# Fitting a nanobody to an ATP-binding protein

A site built from helix, strand and loop poses a mixed chemical problem. Nonpolar side chains sit among charges and backbone groups, and a binder must cover the greasy parts while replacing the hydrogen bonds that the polar parts make with water. Our target is an ATP-binding protein from Actinomycetota, possibly just one domain of it, and our binder is a nanobody (VHH).

Target sequence: MEVKIGVTDSPRELVFASAQTPAEVEKLVADALSGEPAVLSLTDEKGRRYLVQSARIAYVEIGAADSRRVGFGVVGSEATR

Starting nanobody: QVQLVESGGGLVQAGGSLRLSCTASGYDFRRLLMAWYRQAPGKERELVAAITGGGNTNYADSVKGRFTISRDNTKNTVSLQMDSLKPEDTAVYYCNALAMNSEKGRLELFWGQGTQVTVSS

Modelled complex:
């Protein structure tokens, strides 16, 4: 599952493959927005951790269809975020 | 849908103070990341300050020490206290909320209509 994170003051988007379910990622992001953790910590399929200060989150997209369009983008339609 | 209503803009002399306020509705306020952005004529919109539901903050370097973002979760209000104002702070200030849309699996941005702040020399 692909996750994209935009960070304030950075032009770069963080993009990685998460082994967590969409619901698990949604909960972690929602907790970060509520301020429970000061840092959002997500882990990719290879165990790399991505740390973002909760107050610097600009956007998160979970299960973005543009990553290869496997499942619904393979038929040639453009699948962007 | 999150709805945002701003107030508190106006004209102020350099060195003065102004307090912006924004009330949010249509979502659980404690789950919103609230922010103020500003846009001066001919410039891109830039972050001024952000605050999580629990009070973690982030400030643009240009306003650190002069501006304070705060929130009142009982009134669903975020405020920006602006002290030591400079003419370069002149801009339209926008209230912004970031909310989780679980049906779409992404955060969504919501914007207020903007309030003008003008700092005269």
């Amino acid at each position: 599952m692909e996750v994209k994170i935009g960070v304030t003051d950075s032009p770069r988007e963080l993009v990685f493959a998460s082994a967590q379910t969409p619901a698990e990622v949604e909960k972690l992001v929602a907790d970060a927005l509520s301020g429970e953790p000061a840092v959002l910590s997500l882990t990719d399929e290879k165990g790399r951790r991505y740390l973002v200060q909760s107050a610097r989150i600009a956007y998160v997209e979970i299960g973005a269809a543009d990553s290869r369009r496997v499942g619904f983008g393979v038929v040639g339609s453009e699948a962007t975020r | 849908q999150v709805q945002l209503v701003e107030s508190g803009g106006g004209l102020v002399q350099a060195g003065g103070s102004l307090r912006l306020s924004c009330t949010a509705s249509g979502y659980d306020f404690r789950r919103l990341l609230m922010a103020w952005y500003r846009q001066a004529p001919g410039k891109e919109r830039e972050l001024v300050a952000a605050i999580t539901g629990g009070g973690n903050t982030n400030y643009a370097d240009s306003v650190k020490g002069r501006f304070t973002i705060s929130r009142d979760n009982t009134k669903n209000t975020v405020s920006l206290q602006m002290d030591s104002l400079k003419p370069e702070d002149t801009a339209v200030y926008y209230c912004n909320a970031l909310a989780m849309n679980s049906e779409k699996g992404r955060l969504e941005l919501f914007w207020g209509q903007g309030t003008q702040v003008t700092v005269s020399s």

All structures and outcomes here come from computed predictions, not from measurements. Numbering is sequential along each chain and follows no antibody scheme. Each design edits the baseline, meaning the best design so far, within its binding loops, CDR1 to CDR3.

## Design 1: N56->G

The N56->G variant is predicted to be a weaker binder than the baseline. The edit removes an amide side chain from CDR2 and loosens the backbone. Neither version docks reliably, so no contact explains the loss, and the starting sequence stays.

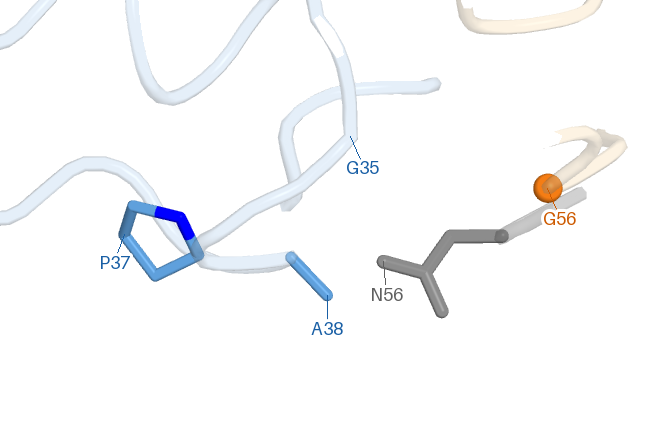
N56->G near target G35, P37 and A38, with the old side chain in gray, the new residue in orange and the target residues in blue. The close-ups each come from a single predicted structure, whose polar contacts are dashed; the description keeps to bonds found in a majority of the models.

## Design 2: K104->L/G105->M

Basically, K104->L/G105->M pushes predicted binding upward. The nanobody now settles into a definite position. In CDR3, M105 lies against target P22, E26 and I62, and its backbone hydrogen-bonds to that of I62. Methionine offers a flexible nonpolar chain for covering proline and isoleucine, where glycine offers none.

Binder L104 makes no lasting target contact. That points toward M105 as the contributor, but the edits are not tested separately. Both enter the baseline.

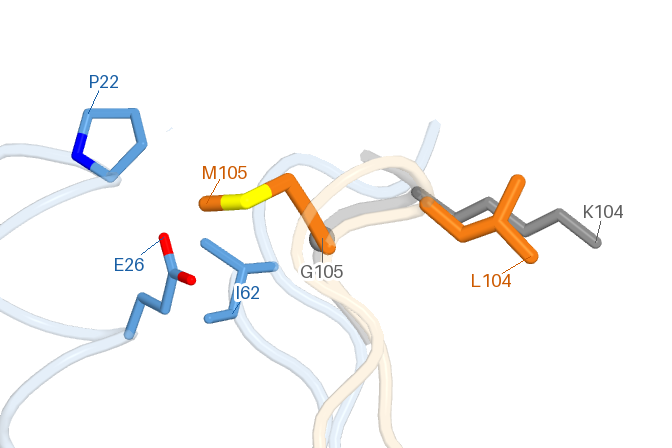
K104->L/G105->M with target P22, E26 and I62.

## Design 3: L32->V/N56->I

The L32->V/N56->I variant is expected to bind much less avidly than the baseline. Beforehand, L32 in CDR1 grazes target L33, while binder N56 rests on target A38 and hydrogen-bonds to the backbone of G35. Afterward, no reliable complex emerges. Isoleucine's side chain cannot make that bond, and both replacements branch close to the backbone, which may strain their loops. Either edit could be responsible.

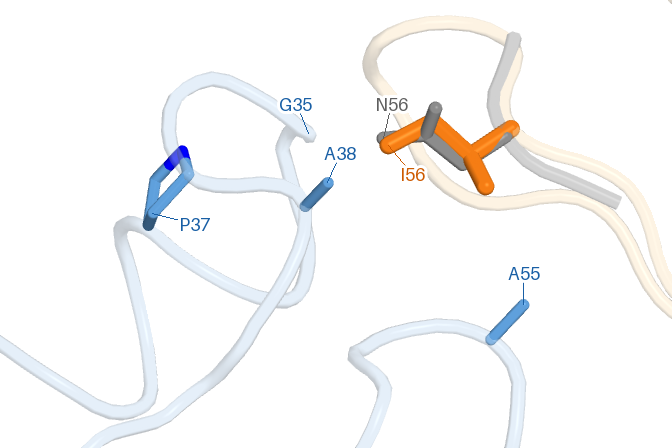
N56->I, with the variant laid onto the earlier pose, near target G35, P37, A38 and A55.

## Design 4: L98->W/M105->L

Against the target, L98->W/M105->L is predicted to perform far worse than the baseline. Two CDR3 contacts change at once: L98 against target I57 and A58, and M105 against target P22, E26 and I62. The variant cannot be placed with confidence. Tryptophan may be too bulky, or leucine may lack methionine's reach, but the pair cannot tell us which.

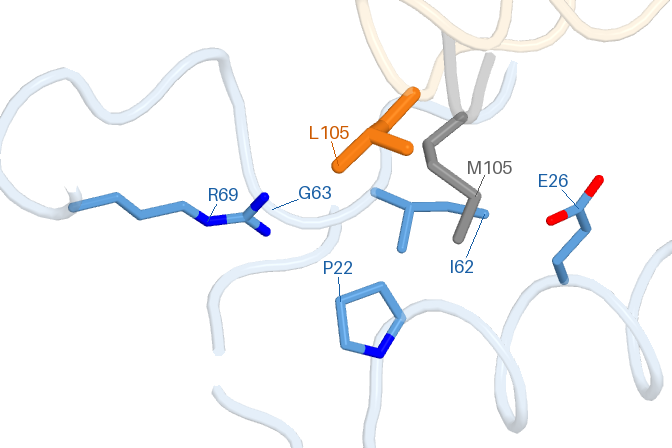
M105->L with target P22, E26, I62, G63 and R69.

## Design 5: A99->K

With A99->K, the binder is predicted to hold the target more firmly. This CDR3 position only brushes target L33, whether as alanine or as lysine, and neighboring binder L98 gives up its packing against target I57. No salt bridge appears for the new charge, so the contacts leave the gain unexplained. K99 joins the baseline.

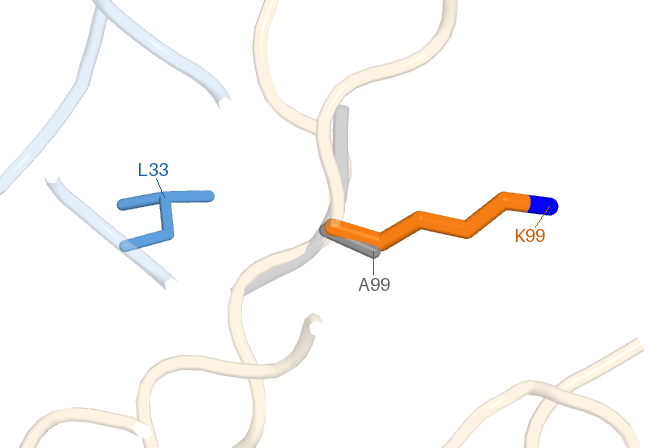
A99->K beside target L33.

## Design 6: N56->G

N56->G versus the current baseline: equivalent in predicted binding. Asparagine rests on target A38, whereas glycine just skims target A55, so that packing seems dispensable. The same edit does harm in design 1, a reminder that an outcome belongs to the sequence in which it is tested. The baseline keeps N56.

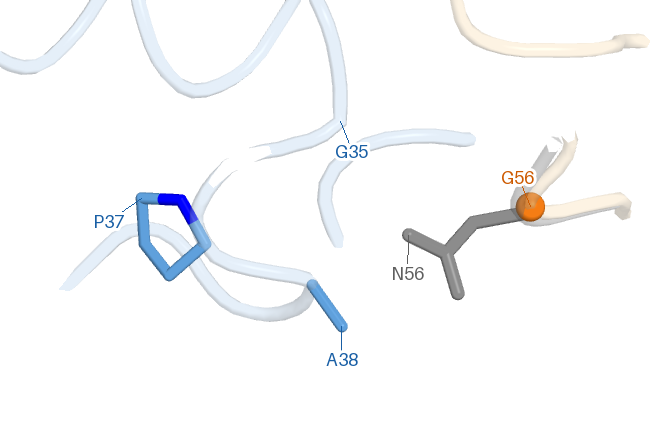
N56->G beside target G35, P37 and A38.

## Design 7: L107->Y

The L107->Y variant is predicted to be a far weaker binder than the baseline. L107 in CDR3 lies against Y59 and V60 on a target strand and shares a backbone hydrogen bond with V60. With tyrosine, no dependable binding position remains. Backbone pairing demands a close approach, which a larger, rigid ring tipped with a hydroxyl may prevent.

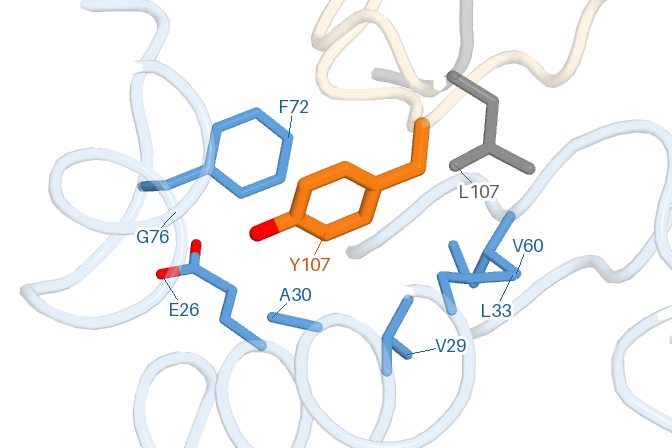
L107->Y among target residues including V29, A30, L33 and V60.

## Design 8: T52->R

Basically, T52->R pushes predicted binding sharply downward. The compact threonine in CDR2 sits against target S54 and A55, and the arginine variant no longer docks convincingly. These small helical residues let the binder come close, probably leaving too little room for a long side chain whose charge needs water or a partner.

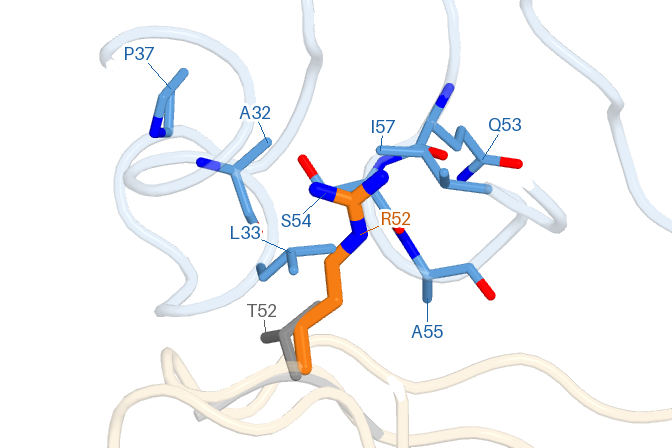
T52->R, with the variant laid onto the earlier pose, near target residues including L33, S54, A55 and I57.

## Design 9: N56->S

The N56->S variant is expected to bind about as well as the baseline. The shorter serine trades asparagine's packing against target A38 for glancing contacts with A38 and A55. This again suggests that the docked complex depends little on this side chain. The edit is not kept.

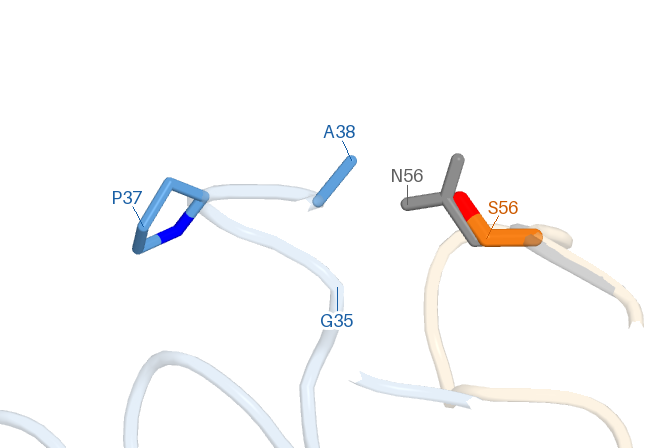
N56->S with target G35, P37 and A38.

## Design 10: L109->A

Against the target, L109->A is predicted to perform better than the baseline. L109 in CDR3 makes only marginal contact with target A58, and alanine makes none that persists. Trimming the side chain might let the loop settle more comfortably, although the contacts themselves do not account for the improvement. A109 is carried forward.

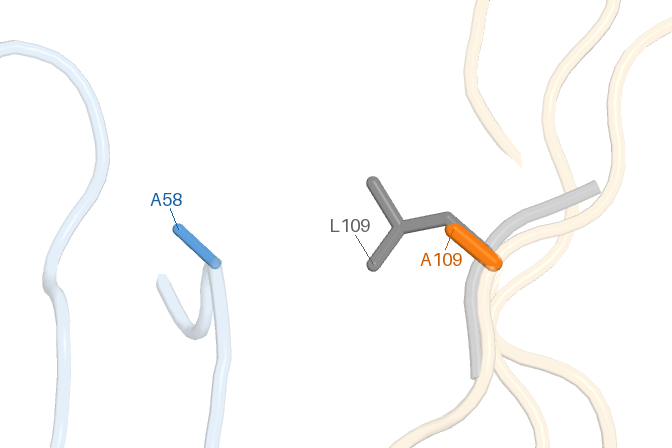
L109->A beside target A58.

## Design 11: R30->S/G53->S

With R30->S/G53->S, the modelled binder holds the target much less firmly. In CDR1, R30 grazes target L33 and S34, while serine reaches only S34. In CDR2, G53 has a backbone hydrogen bond to target L33, which S53 exchanges for packing against S34. Binder L33 also loses contact with target I57.

Glycine permits backbone shapes and close approaches that other residues resist, so it may be needed for that bond. The effect of R30->S cannot be separated out, however.

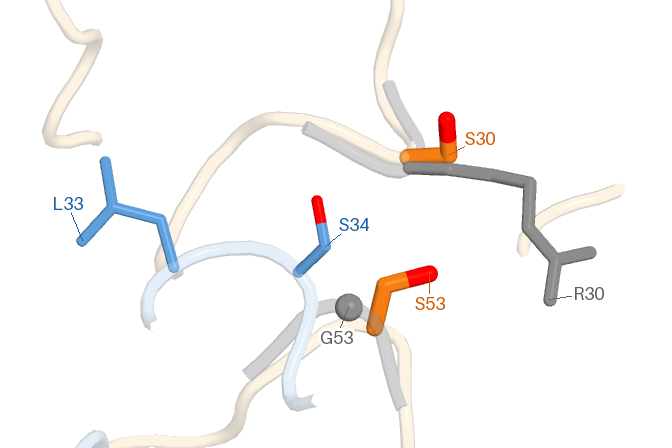
R30->S/G53->S with target L33 and S34.

## Design 12: A50->L/T52->I

A50->L/T52->I versus the baseline: far weaker in predicted binding. Both CDR2 side chains grow. L50 presses against target A55, which alanine only brushes, and I52 keeps target S54 and A55 while swapping G35 for A38. Binder N58 gains a hydrogen bond to the backbone of target A55.

Elsewhere, packing disappears between binder L33 and target I57, binder N56 and target A38, and binder N58 and target R56. The added bulk plausibly wins local contact by displacing its neighbors, though neither edit can be blamed alone.

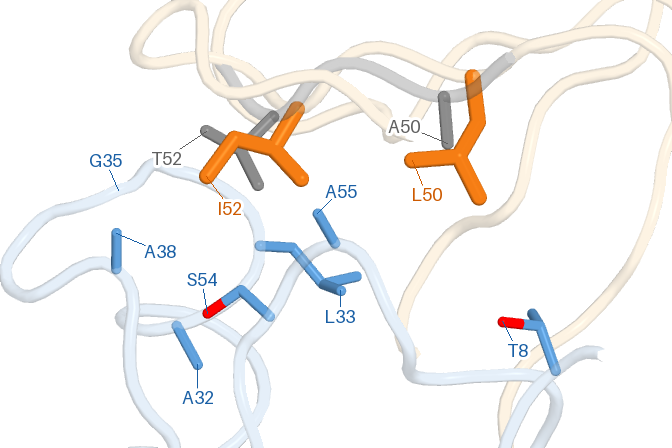
A50->L/T52->I among target residues including G35, A38, S54 and A55.

## Design 13: L33->I/L98->Q

The L33->I/L98->Q variant is predicted to be a much weaker binder than the baseline. Binder L33, in CDR1, spans target L33 and I57, but isoleucine reaches only the former. Binder Q98 replaces leucine's packing against target A58 with a hydrogen bond to its backbone, and binder M100 loses target A30. Taking the edits together, a new polar bond seems poor compensation for the lost nonpolar fit.

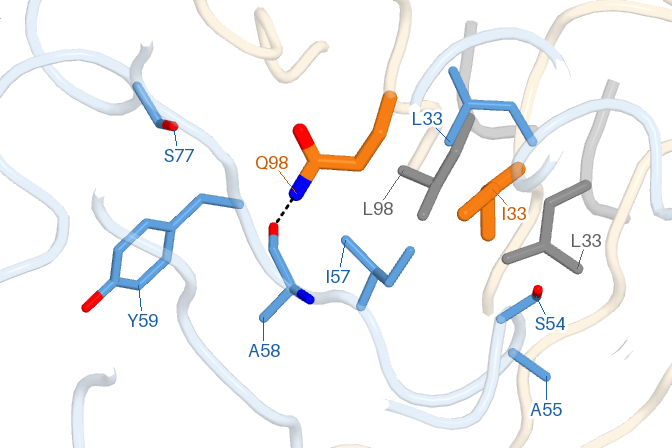
L33->I/L98->Q with target residues including L33, I57, A58 and Y59.

## Design 14: M105->F

Basically, M105->F pushes predicted binding downward. Phenylalanine meets the same target residues, P22, E26 and I62, and preserves the backbone bond to I62, so the contacts do not explain the difference. Perhaps methionine's flexible chain molds to this surface better than a flat ring does.

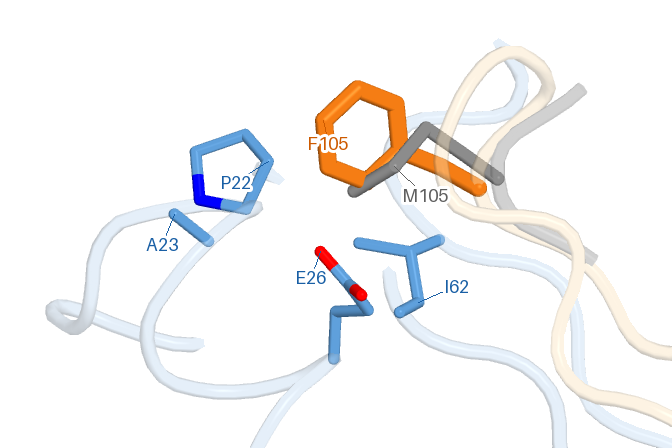
M105->F with target P22, A23, E26 and I62.

## Design 15: N56->F

The N56->F variant is expected to bind about as avidly as the baseline. The ring retains asparagine's contact with target A38 and extends over G35, without evident benefit. Since glycine, serine and phenylalanine are all tolerated once the nanobody docks, this position probably lies at a forgiving edge of the interface. N56 stays.

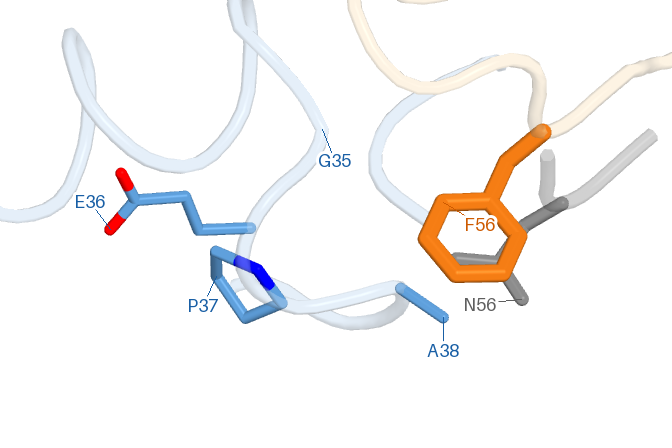
N56->F beside target G35, E36, P37 and A38.

## Design 16: L98->M

Against the target, L98->M is predicted to perform worse than the baseline. Leucine sits snugly against target A58, whereas methionine only skims A58 and target L33. Binder L33 again loses target I57. Both side chains are nonpolar, so leucine's compact, branched shape seems to matter, a reading consistent with the paired edits that place tryptophan or glutamine here.

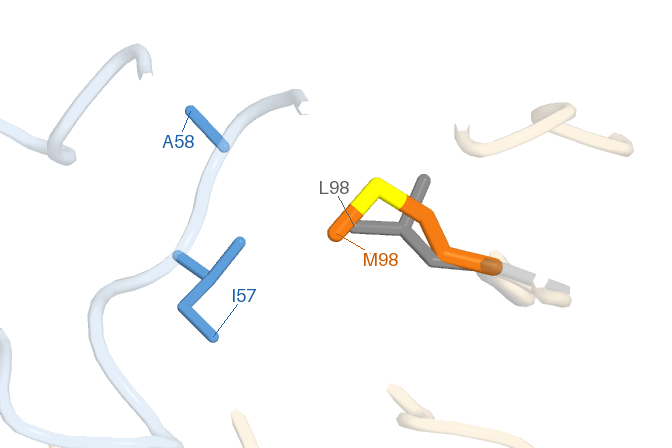
L98->M beside target I57 and A58.

## Design 17: M100->V/S102->N

With M100->V/S102->N, the binder is predicted to hold the target far less firmly. In the baseline CDR3, M100 lies across E26, V29 and A30 of a target helix, and S102 hydrogen-bonds to E26. The shorter valine reaches only A30, asparagine finds no stable partner, and the nanobody shifts on the target. A loosened grip on the helix is a plausible cause, with each edit's share unknown.

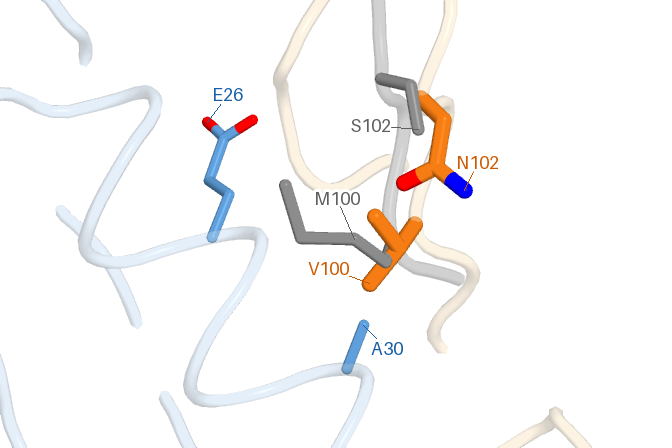
M100->V/S102->N, with the old binder laid onto the new pose, near target E26 and A30.

## Design 18: L107->E

L107->E versus the baseline: far weaker by prediction. Leucine now covers target L33 as well as Y59 and V60, and still pairs with the V60 backbone. Glutamate yields no trustworthy complex, probably because burying a carboxylate among nonpolar groups is costly. Together with the tyrosine result, this suggests a position sensitive to both shape and polarity.

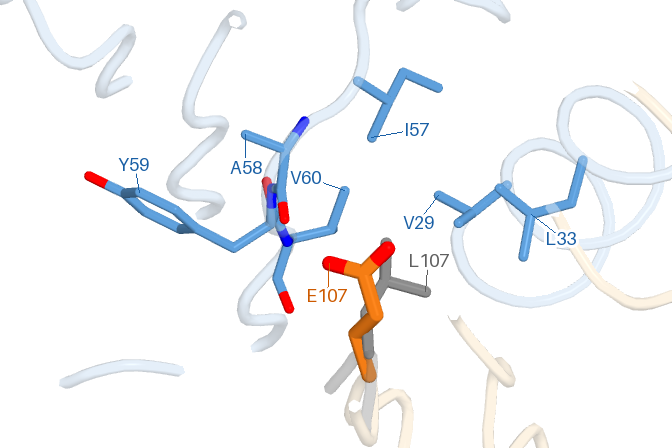
L107->E, with the variant laid onto the earlier pose, near target residues including V29, L33, Y59 and V60.

## The final design

The best is design 10, which carries A99->K/K104->L/G105->M/L109->A. It is predicted to bind far better than the starting nanobody, and its interface is modelled with confidence.

Final sequence: QVQLVESGGGLVQAGGSLRLSCTASGYDFRRLLMAWYRQAPGKERELVAAITGGGNTNYADSVKGRFTISRDNTKNTVSLQMDSLKPEDTAVYYCNALKMNSELMRLEAFWGQGTQVTVSS

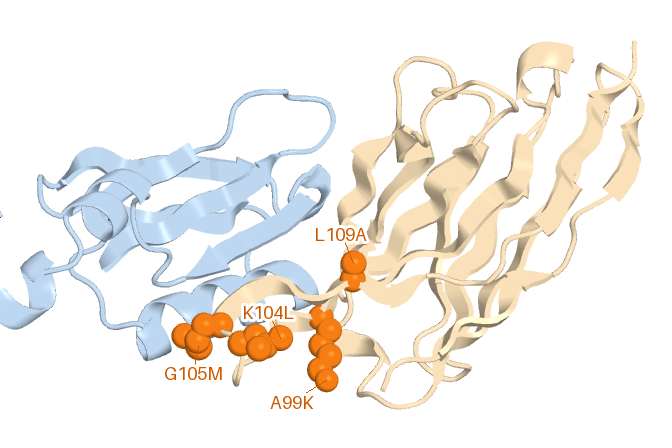
The whole final complex, with the target in pale blue, the binder in pale orange and the side chains that differ from the start as orange spheres.

## What this target wants from a binder

The predictions favor a CDR3 that pairs its backbone with the target strand at V60 and I62 and covers the nearby surface with well-fitted nonpolar side chains. Single edits support leucine at binder positions 98 and 107 and methionine at 105. Binder M100 and S102 add packing and a hydrogen bond on the target helix around E26, although they are tested only together. Lysine at binder position 99 and alanine at 109 are also favored, despite making little or no contact.

In CDR2, the predictions favor small residues: T52 against target G35, S54 and A55, and G53 and the untested G54 bonding to the backbones of target L33 and S34. Binder N58, also untested, hydrogen-bonds to target T8 and R56, while binder position 56 accepts varied side chains. In CDR1, a leucine at 33 that reaches target I57 looks worth preserving, since several designs predicted to be weaker lose that contact.

The predictions argue against extra bulk in the close-fitting part of CDR2, aromatic rings at binder positions 105 and 107, and a charged side chain at 52 or 107. They favor keeping the backbone bonds and nonpolar fit intact over adding contacts that disturb them.